# Side-chain swaps in a nanobody against a Bacteroidales pyrophosphokinase

The target is 2-amino-4-hydroxy-6-hydroxymethyldihydropteridine pyrophosphokinase from Bacteroidales.

Target sequence, possibly a single domain: MHTQDISVVLSLGSNCGDRERSVGEAMTWLSGILGDYMESEIYETLPVGHSGANYMNAVVSGSYPGSLSDLEMACKEYERSCGRDEESRREKRVPVDVDIVMADGEILRSRDYACSFFQQGYRQLTDNEKAGR

Starting nanobody, numbered sequentially along the chain: EVQLVESGGGLVQPGGSLRLSCTASGMIFDIIGMGWYRQAPGNQRELAATIISDGSTLYADSVKGRFTISRDKNTVYLQMNSLKPEDTAVYYCHLNLRVSRRRSKEYWGQGTQVTVSS

Co-folded model of the target and the binder:
Amino acid sequence: MHTQDISVVLSLGSNCGDRERSVGEAMTWLSGILGDYMESEIYETLPVGHSGANYMNAVVSGSYPGSLSDLEMACKEYERSCGRDEESRREKRVPVDVDIVMADGEILRSRDYACSFFQQGYRQLTDNEKAGR
Amino acid sequence: EVQLVESGGGLVQPGGSLRLSCTASGMIFDIIGMGWYRQAPGNQRELAATIISDGSTLYADSVKGRFTISRDKNTVYLQMNSLKPEDTAVYYCHLNLRVSRRRSKEYWGQGTQVTVSS
């Protein structure tokens, strides 16, 4: 395989609108740009701090042949295209979040990494990796 | 084993057109995504275009309106119009194949050179 690819793990979440569809569509988008793609199920979690609407979440992994900054920009643009704006942030509405949590084995978002909303999906990926032998 | 066979690259003048094709062969089931990445000298490899199992398409901003991706069964095509010198790159066919319920495996072609030069 190409050794210049970066290995990434992303966290997906939505707390408004058709949450499951929003997460599923983001997963489909990522499956088109990540190689060796792997995904968790979509699952529901309580919001951090226990206020606001519940989230639907998933975790995905794969390889990206470009730079980390390019992927980060693509994820931010995707979020905006799905309705993330100044108003939604004020109202704590998350149409869909697409966050890079790990890259090349390094944890980029340590708070997110430690949270159950990420670990639940991430564990599914590591379990699937073992079973896929 | 799965193999990707690419064709259609070459040398073309600015404003010209090329059509790339890539055929997947072997034990091909459940294609998640199929498309093209490109790598210019000195740059990292980047997405050019991909078509996903639900029929949706993704394009790099730099090629939108000029490139069109399509797929017929195990063959993906990239129609490249209004070519610019910036499009000069090796174009690699990329296949994402589902191998289990929630996992895919990627495959890459050998690459085909596209050179846009006056």
């Amino acid at each position: 395989m190409h050794t210049q690819d970066i290995s990434v793990v992303l966290s997906l979440g939505s707390n408004c609108g058709d949450r499951e569809r929003s997460v599923g569509e983001a997963m489909t988008w990522l499956s088109g740009i990540l190689g060796d793609y792997m995904e968790s199920e979509i699952y529901e979690t309580l919001p951090v701090g226990h206020s606001g609407a519940n989230y639907m979440n998933a975790v995905v992994s794969g390889s990206y042949p470009g730079s980390l900054s390019d992927l980060e920009m693509a994820c931010k643009e995707y979020e905006r295209s799905c309705g993330r704006d100044e108003e939604s942030r004020r109202e704590k509405r998350v149409p869909v979040d697409v966050d890079i949590v790990m890259a090349d084995g390094e944890i980029l978002r340590s708070r997110d990494y430690a949270c159950s909303f990420f670990q639940q999906g991430y564990r599914q990926l590591t379990d699937n990796e073992k079973a896929g032998r | 084993e799965v193999q990707l066979v690419e064709s259609g690259g070459g040398l073309v003048q600015p404003g010209g057109s090329l059509r790339l094709s890539c055929t997947a062969s072997g034990m091909i089931f459940d294609i998640i995504g199929m498309g093209w990445y490109r790598q210019a000298p000195g740059n990292q490899r980047e997405l050019a275009a991909t078509i996903i199992s639900d029929g949706s398409t993704l394009y790099a901003d730099s090629v939108k309106g000029r490139f069109t991706i399509s797929r017929d069964k195990n063959t993906v095509y990239l129609q490249m119009n209004s070519l610019k010198p910036e499009d000069t790159a090796v174009y690699y066919c990329h296949l994402n194949l589902r191998v289990s319920r929630r996992r895919s495996k990627e495959y890459w072609g050998q690459g085909t050179q596209v050179t846009v030069s006056s």

All structures and binding outcomes here are computational predictions, and none has been measured.

## 1. Thr50Ile + Arg103Asp + Glu106Ser

In the starting binder, Thr50 of CDR2 rests on target Gly32, and Arg103 of CDR3 lies against target Met38. Glu106, also in CDR3, contacts target Gly35 and Asp36 and hydrogen-bonds to Asp36 and Ser63, but its negative charge sits near those of target Asp5 and Asp36.

The mutant ranks better and becomes the parent sequence. All three new residues make only light contact: Ile50 with target Gly32 and Ile33, Asp103 with Tyr37 and Met38, and Ser106 with Gly35. The binder's framework gains packing on target Gln4, Tyr64 and Gly66, while some hydrogen bonds elsewhere disappear. Relief of charge repulsion at position 106 may outweigh the losses, although no swap is tested alone.

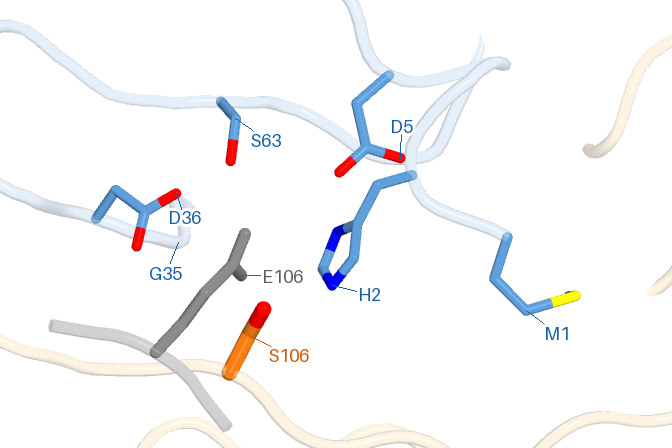
Glu106Ser near target Asp5, Gly35, Asp36 and Ser63, with the old side chain in gray, the new one in orange and target residues in blue. In every panel, a dashed line is a polar contact in that particular model; the description keeps to bonds found in a majority of the models.

## 2. Ile52Phe

Binder Ile52, in CDR2, sits on a nonpolar patch formed by target Trp29, Gly32 and Ile33.

The swap is computed to be unfavorable, so isoleucine stays. Phenylalanine covers the same residues, and the binder gains contacts at target Ser31 and Gly32. However, it loses packing on target Gln4 and Pro65, along with the salt bridge from its Arg102 to target Glu39. The larger ring may shift the binder at the expense of distant contacts.

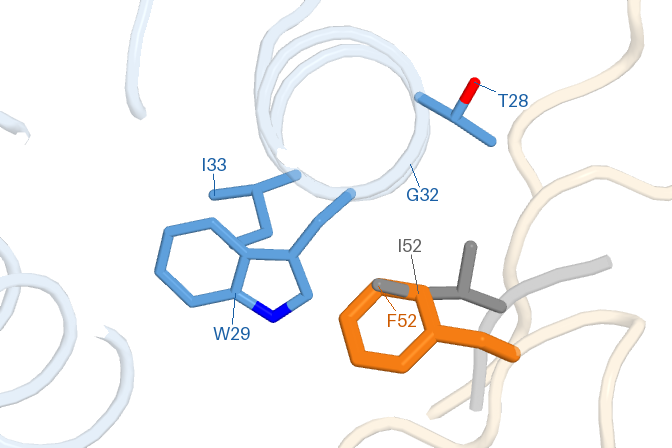
Ile52Phe beside target Thr28, Trp29, Gly32 and Ile33.

## 3. Leu97Ile + Asp103Arg + Ser106Glu

These swaps all lie in CDR3, and two restore starting residues. Binder Leu97 has no lasting contact with the target, Asp103 grazes target Tyr37 and Met38, and Ser106 just reaches Gly35.

This combination ranks worse and is dropped. Arg103 packs against target Met38 and hydrogen-bonds to the Asn128 backbone, while Glu106 again approaches the acidic Asp5 and Asp36. Renewed repulsion would agree with the first mutant, but positions 103 and 106 change together both times, so their effects cannot be separated.

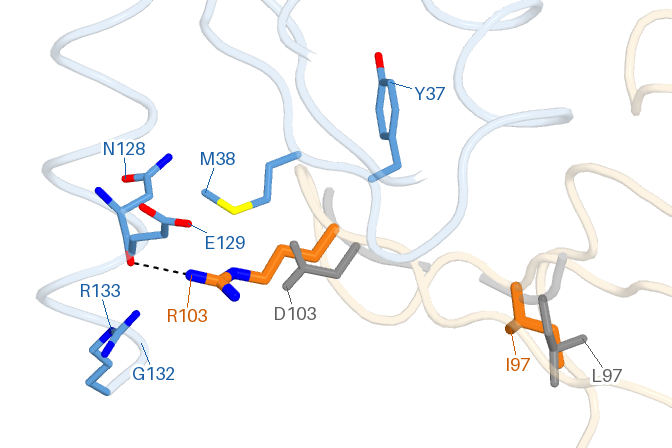
Asp103Arg and Leu97Ile, with target residues including Tyr37, Met38 and Asn128.

## 4. Ser53Arg + Leu58Asn + Asn96Leu

In the binder's CDR2, Ser53 brushes target Thr28, and Leu58 nestles against Trp29, Ile33 and Ala74. Asn96 of CDR3 hydrogen-bonds to the target backbone at Gly32 and Leu34.

The set is predicted to be severely damaging, and the parent sequence stands. The mutant cannot be placed reliably on the target, so its contacts are unknown. Chemistry suggests two problems: asparagine at 58 brings a polar amide to a hydrophobic patch, and leucine at 96 has no side-chain group that can form hydrogen bonds.

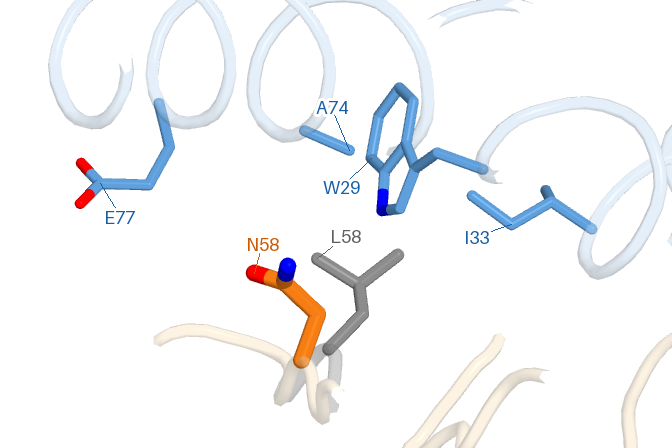
Leu58Asn laid onto the parent's pose, near target Trp29, Ile33, Ala74 and Glu77.

## 5. Ile50Thr + Ser53Lys + Asp103Asn

Each of these binder residues makes only glancing contact: Ile50 with target Gly32 and Ile33, Ser53 with Thr28, and Asp103 with Tyr37 and Met38.

The mutant ranks worse than the parent sequence, which is kept. Thr50 and Asn103 retain the same light contacts, Lys53 finds no steady partner, and binder Ser104 gains a backbone-to-backbone hydrogen bond with target Tyr37. These contacts do not explain the decline.

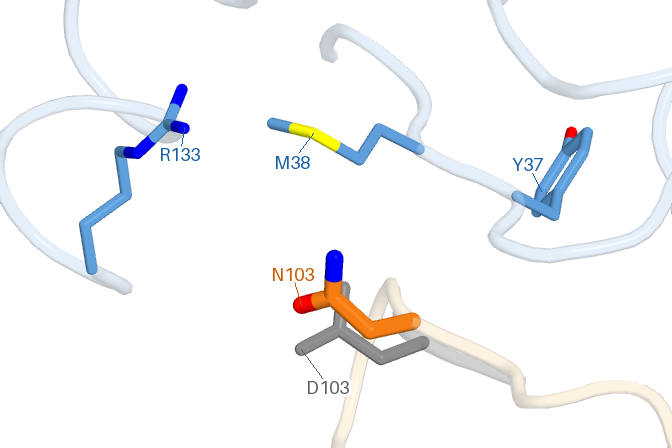
Asp103Asn alongside target Tyr37, Met38 and Arg133.

## 6. Ser53Asn + Asp54Ser + Leu58Phe

Within CDR2, Ser53 and Asp54 both skim target Thr28, while Leu58 lies on target Trp29, Ile33 and Ala74.

Computed to be strongly unfavorable, this mutant is set aside, and no dependable model of its complex emerges. Phenylalanine keeps position 58 hydrophobic but makes it larger and flatter. Taken with the earlier asparagine, this suggests that both leucine's shape and its nonpolar character matter. Both mutants also alter binder Ser53, however, which could contribute.

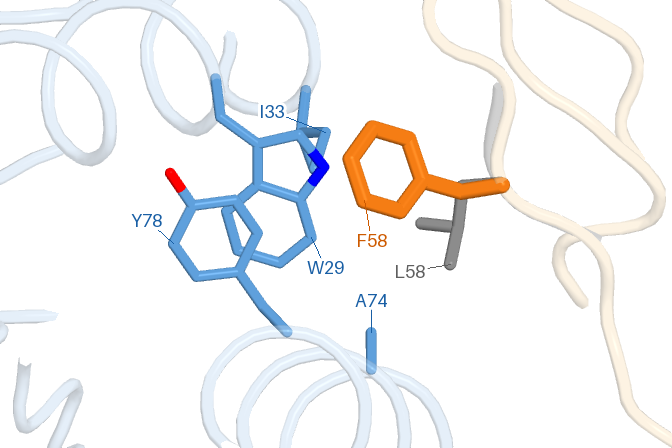
Leu58Phe superimposed on the parent's pose, with target Trp29, Ile33, Ala74 and Tyr78.

## 7. Gly33Leu + Ser56Asp + Asn96Ser

Binder Gly33 in CDR1 lightly touches target Gly32, and Ser56 in CDR2 grazes target Trp29. Binder Asn96 bonds to the backbone of target Gly32 and Leu34.

The mutant ranks far worse and is not carried forward. Its position on the target is uncertain. Serine may be too short to reproduce asparagine's hydrogen bonds, and leucine adds bulk where glycine has no side chain. A new charge beside the target's tryptophan could also carry a cost.

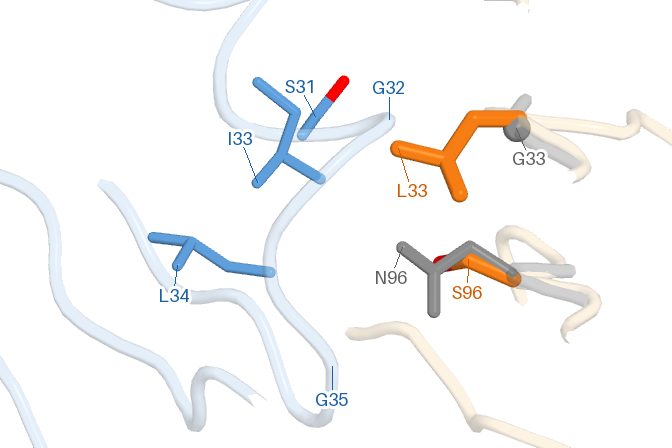
Asn96Ser and Gly33Leu laid onto the parent's pose, along target Ser31 to Gly35.

## 8. Ile52Tyr + Asn96Asp + Arg102Trp

Binder Ile52 covers target Trp29, Gly32 and Ile33, and Asn96 holds the adjoining target backbone. Arg102 in CDR3 forms salt bridges with target Glu39 and Glu41 and hydrogen-bonds to the Ser40 backbone.

Together the swaps are predicted to be highly damaging, with no clear binding arrangement, and the parent sequence is unchanged. Each offers a plausible cause. Tryptophan cannot form salt bridges, aspartate lacks the amide NH2 that can donate to backbone carbonyls, and tyrosine brings the aromatic bulk already disfavored with phenylalanine at 52.

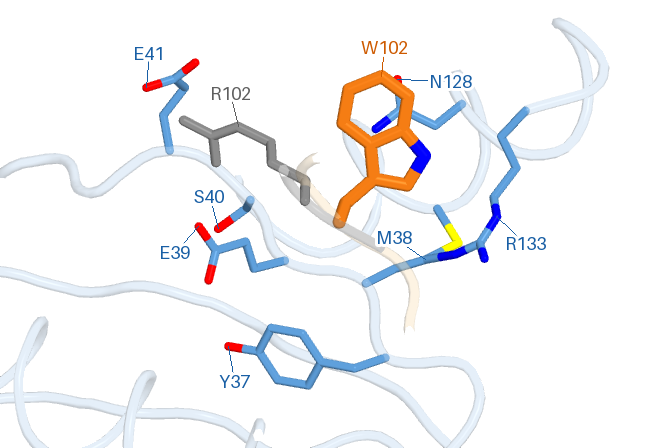
Arg102Trp overlaid on the parent's pose, near target residues including Glu39, Ser40 and Glu41.

## 9. Ser104Ala

Ser104, in the binder's CDR3, hydrogen-bonds to the backbone of target Tyr37. Alanine removes only its hydroxyl group.

The swap ranks worse, so serine remains. Ala104 packs against target Tyr37 and pairs with it backbone to backbone. Elsewhere the binder gains contacts at target Thr28, Ser31 and Glu39 but loses others at Gln4, Gly66 and Asp70. The hydroxyl's hydrogen bond may be worth more than its replacements, though the wider rearrangement could also matter.

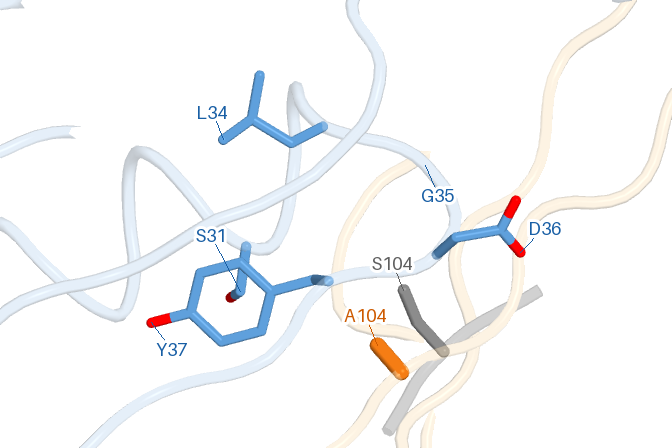
Ser104Ala with target Ser31 and Leu34 to Tyr37.

## 10. Gly33Glu

Binder Gly33 makes only faint contact with target Gly32, and this swap gives it a long, acidic side chain.

The change is computed to be very unfavorable, and glycine is retained. This swap alone is enough to leave the binder without a reliable placement. There may be no room for a side chain so near the target helix, or CDR1 may need glycine's backbone flexibility. Either reading also fits the mutant carrying leucine here.

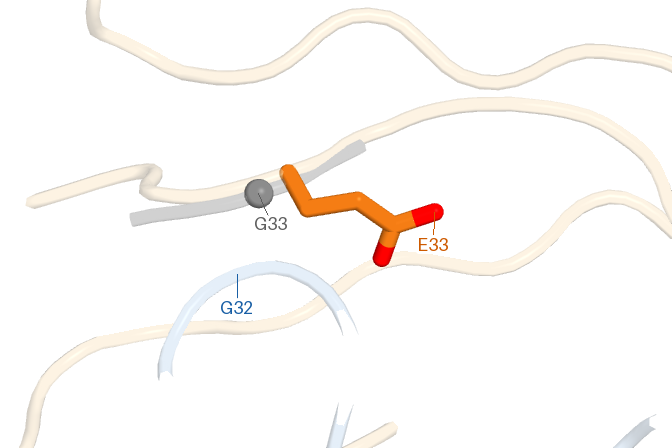
Gly33Glu opposite target Gly32.

## 11. Asn96Leu + Arg98Ser + Arg102His

In CDR3, Asn96 bonds to the backbone of target Gly32 and Leu34, Arg98 just reaches target Ser31, and Arg102 pairs with target Glu39 and Glu41.

This mutant ranks much worse and is discarded. The modelled complex is too uncertain to show new contacts. Leucine removes the amide at 96, and histidine, shorter than arginine and mostly neutral, is probably a poor partner for the glutamates. The share due to each swap is unknown.

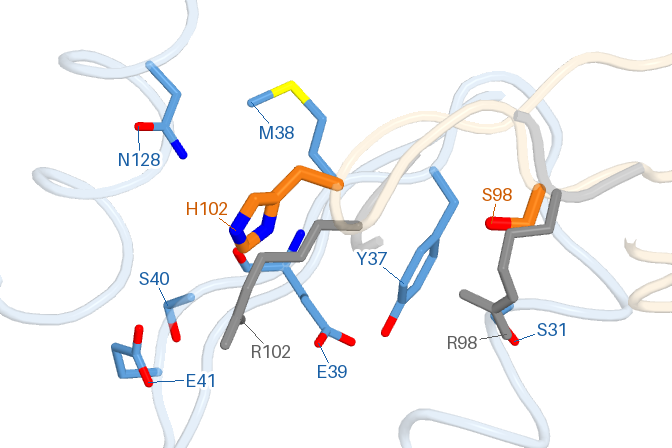
Arg102His and Arg98Ser laid onto the parent's pose, with target residues including Ser31, Glu39 and Glu41.

## 12. Ile50Met + Asn96Tyr + Asp103Tyr

Binder Ile50 brushes target Gly32 and Ile33, and Asp103 brushes target Tyr37 and Met38. Binder Asn96 reaches the target backbone at Gly32 and Leu34.

The prediction is strongly unfavorable, and the parent sequence carries on. No trustworthy bound structure is obtained. A tyrosine ring is unlikely to fit where a small amide meets the backbone. Leucine, serine and aspartate at 96 also appear in mutants that rank far worse, though always alongside other swaps.

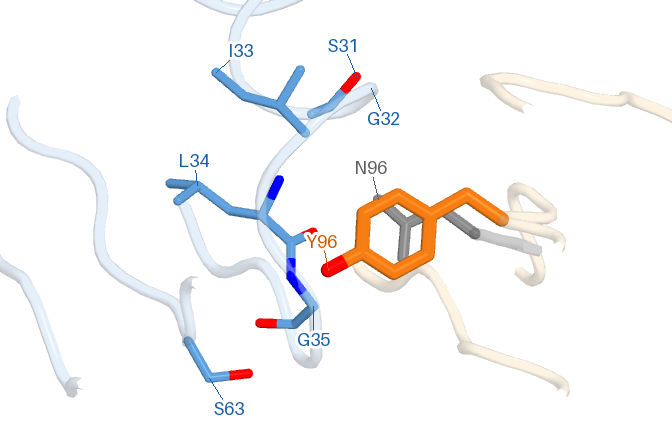
Asn96Tyr beside target Ser31 to Gly35 and Ser63.

## 13. Gly33Asp + Asp54Gly + Ser106Ala

These binder residues, one from each CDR, touch the target only lightly: Gly33 at target Gly32, Asp54 at Thr28 and Ser106 at Gly35.

The combination is predicted to be very damaging and is not kept. Its binding mode is unresolved. Losing Gly33 is the likeliest cause, since the similar glutamate swap is highly unfavorable alone, but the other two swaps may add to the effect.

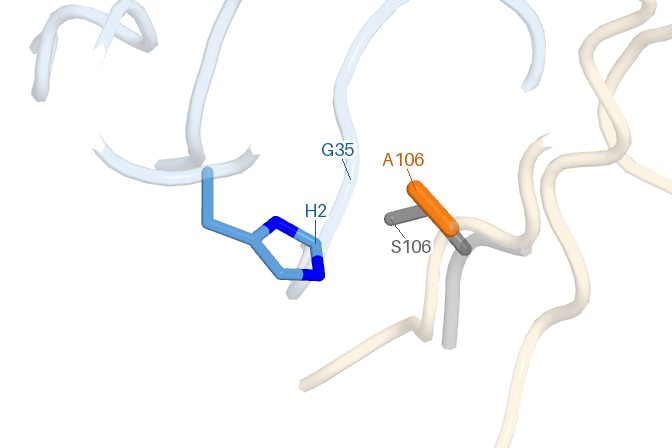
Ser106Ala superimposed on the parent's pose, near target His2 and Gly35.

## 14. Ile32Arg

Ile32, in the binder's CDR1, leans its nonpolar side chain against target Ser31.

The swap is predicted to be strongly advantageous, and this mutant becomes the parent sequence. Arg32 keeps the packing on target Ser31 and adds a hydrogen bond to it. Binder Asp54 settles against target Thr28, while framework contacts with target Gly66, Ser67 and Asp70 are lost. Arginine probably suits this site because its long stem can pack while its polar tip bonds to the serine.

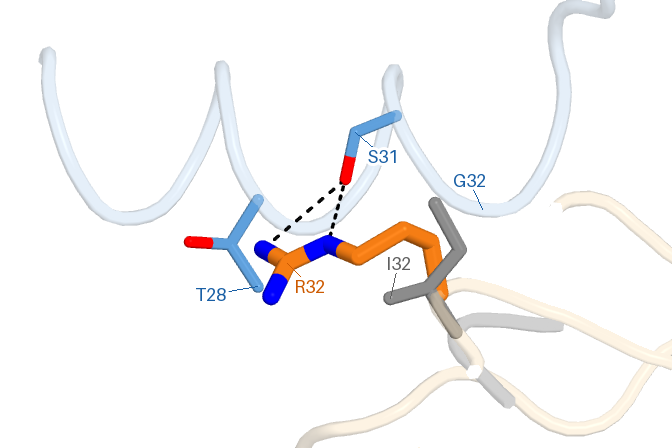
Ile32Arg with target Thr28, Ser31 and Gly32.

## 15. Ile52Asp + Asp54Pro + Arg101Tyr

In the new parent sequence, Ile52 rests on target Trp29 and Gly32, and Asp54 on target Thr28. Arg101 of CDR3 has no consistent target partner.

The mutant ranks far worse, so the parent sequence is retained. With no reliable complex to inspect, the likely causes are a charge placed on the nonpolar patch by Asp52 and a CDR2 backbone constrained by Pro54. An effect of Tyr101 cannot be excluded.

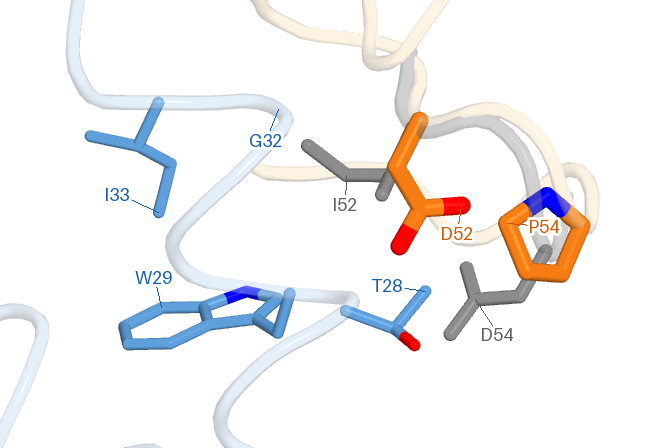
Ile52Asp and Asp54Pro laid onto the parent's pose, beside target Thr28, Trp29, Gly32 and Ile33.

## What the predictions favor against this target

The best design carries Ile32Arg + Thr50Ile + Arg103Asp + Glu106Ser, from mutants 1 and 14. It ranks far better than the start, and its interface is predicted with confidence.

Final sequence: EVQLVESGGGLVQPGGSLRLSCTASGMIFDIRGMGWYRQAPGNQRELAAIIISDGSTLYADSVKGRFTISRDKNTVYLQMNSLKPEDTAVYYCHLNLRVSRRDSKSYWGQGTQVTVSS

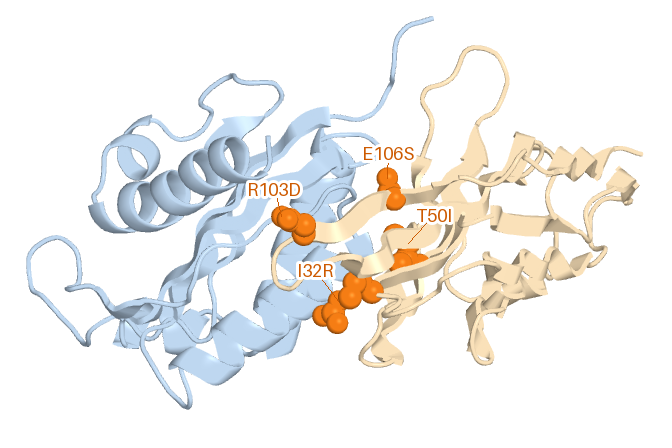
The whole final complex, with the target in pale blue, the binder in pale orange and side chains that differ from the start as orange spheres.

Along target Thr28 to Leu34, the predictions favor a close fit. Single swaps support arginine over isoleucine at binder position 32, where it hydrogen-bonds to target Ser31, as well as glycine at 33 and isoleucine over an aromatic ring at 52. Combined swaps suggest, less directly, keeping the aliphatic Leu58 against target Ile33 and Ala74, and the Asn96 amide against the target backbone.

Farther along, the models favor a hydroxyl at binder position 104 for the backbone of target Tyr37, and probably a positive Arg102 for target Glu39 and Glu41. A small, neutral residue at 106 appears to suit the neighborhood of target Asp5 and Asp36. The rest of the modelled interface is untested by swaps: binder Tyr37, Arg45, His94 and Trp108 gather around target Pro65, Gln39 bonds to target Gln4, and Arg45 pairs with target Asp5.

The predictions argue against adding a side chain at binder position 33, placing rings or polar groups at 52 and 58, removing the hydrogen-bonding groups at 96, 102 and 104, and bringing an acidic residue at 106 near the target's aspartates.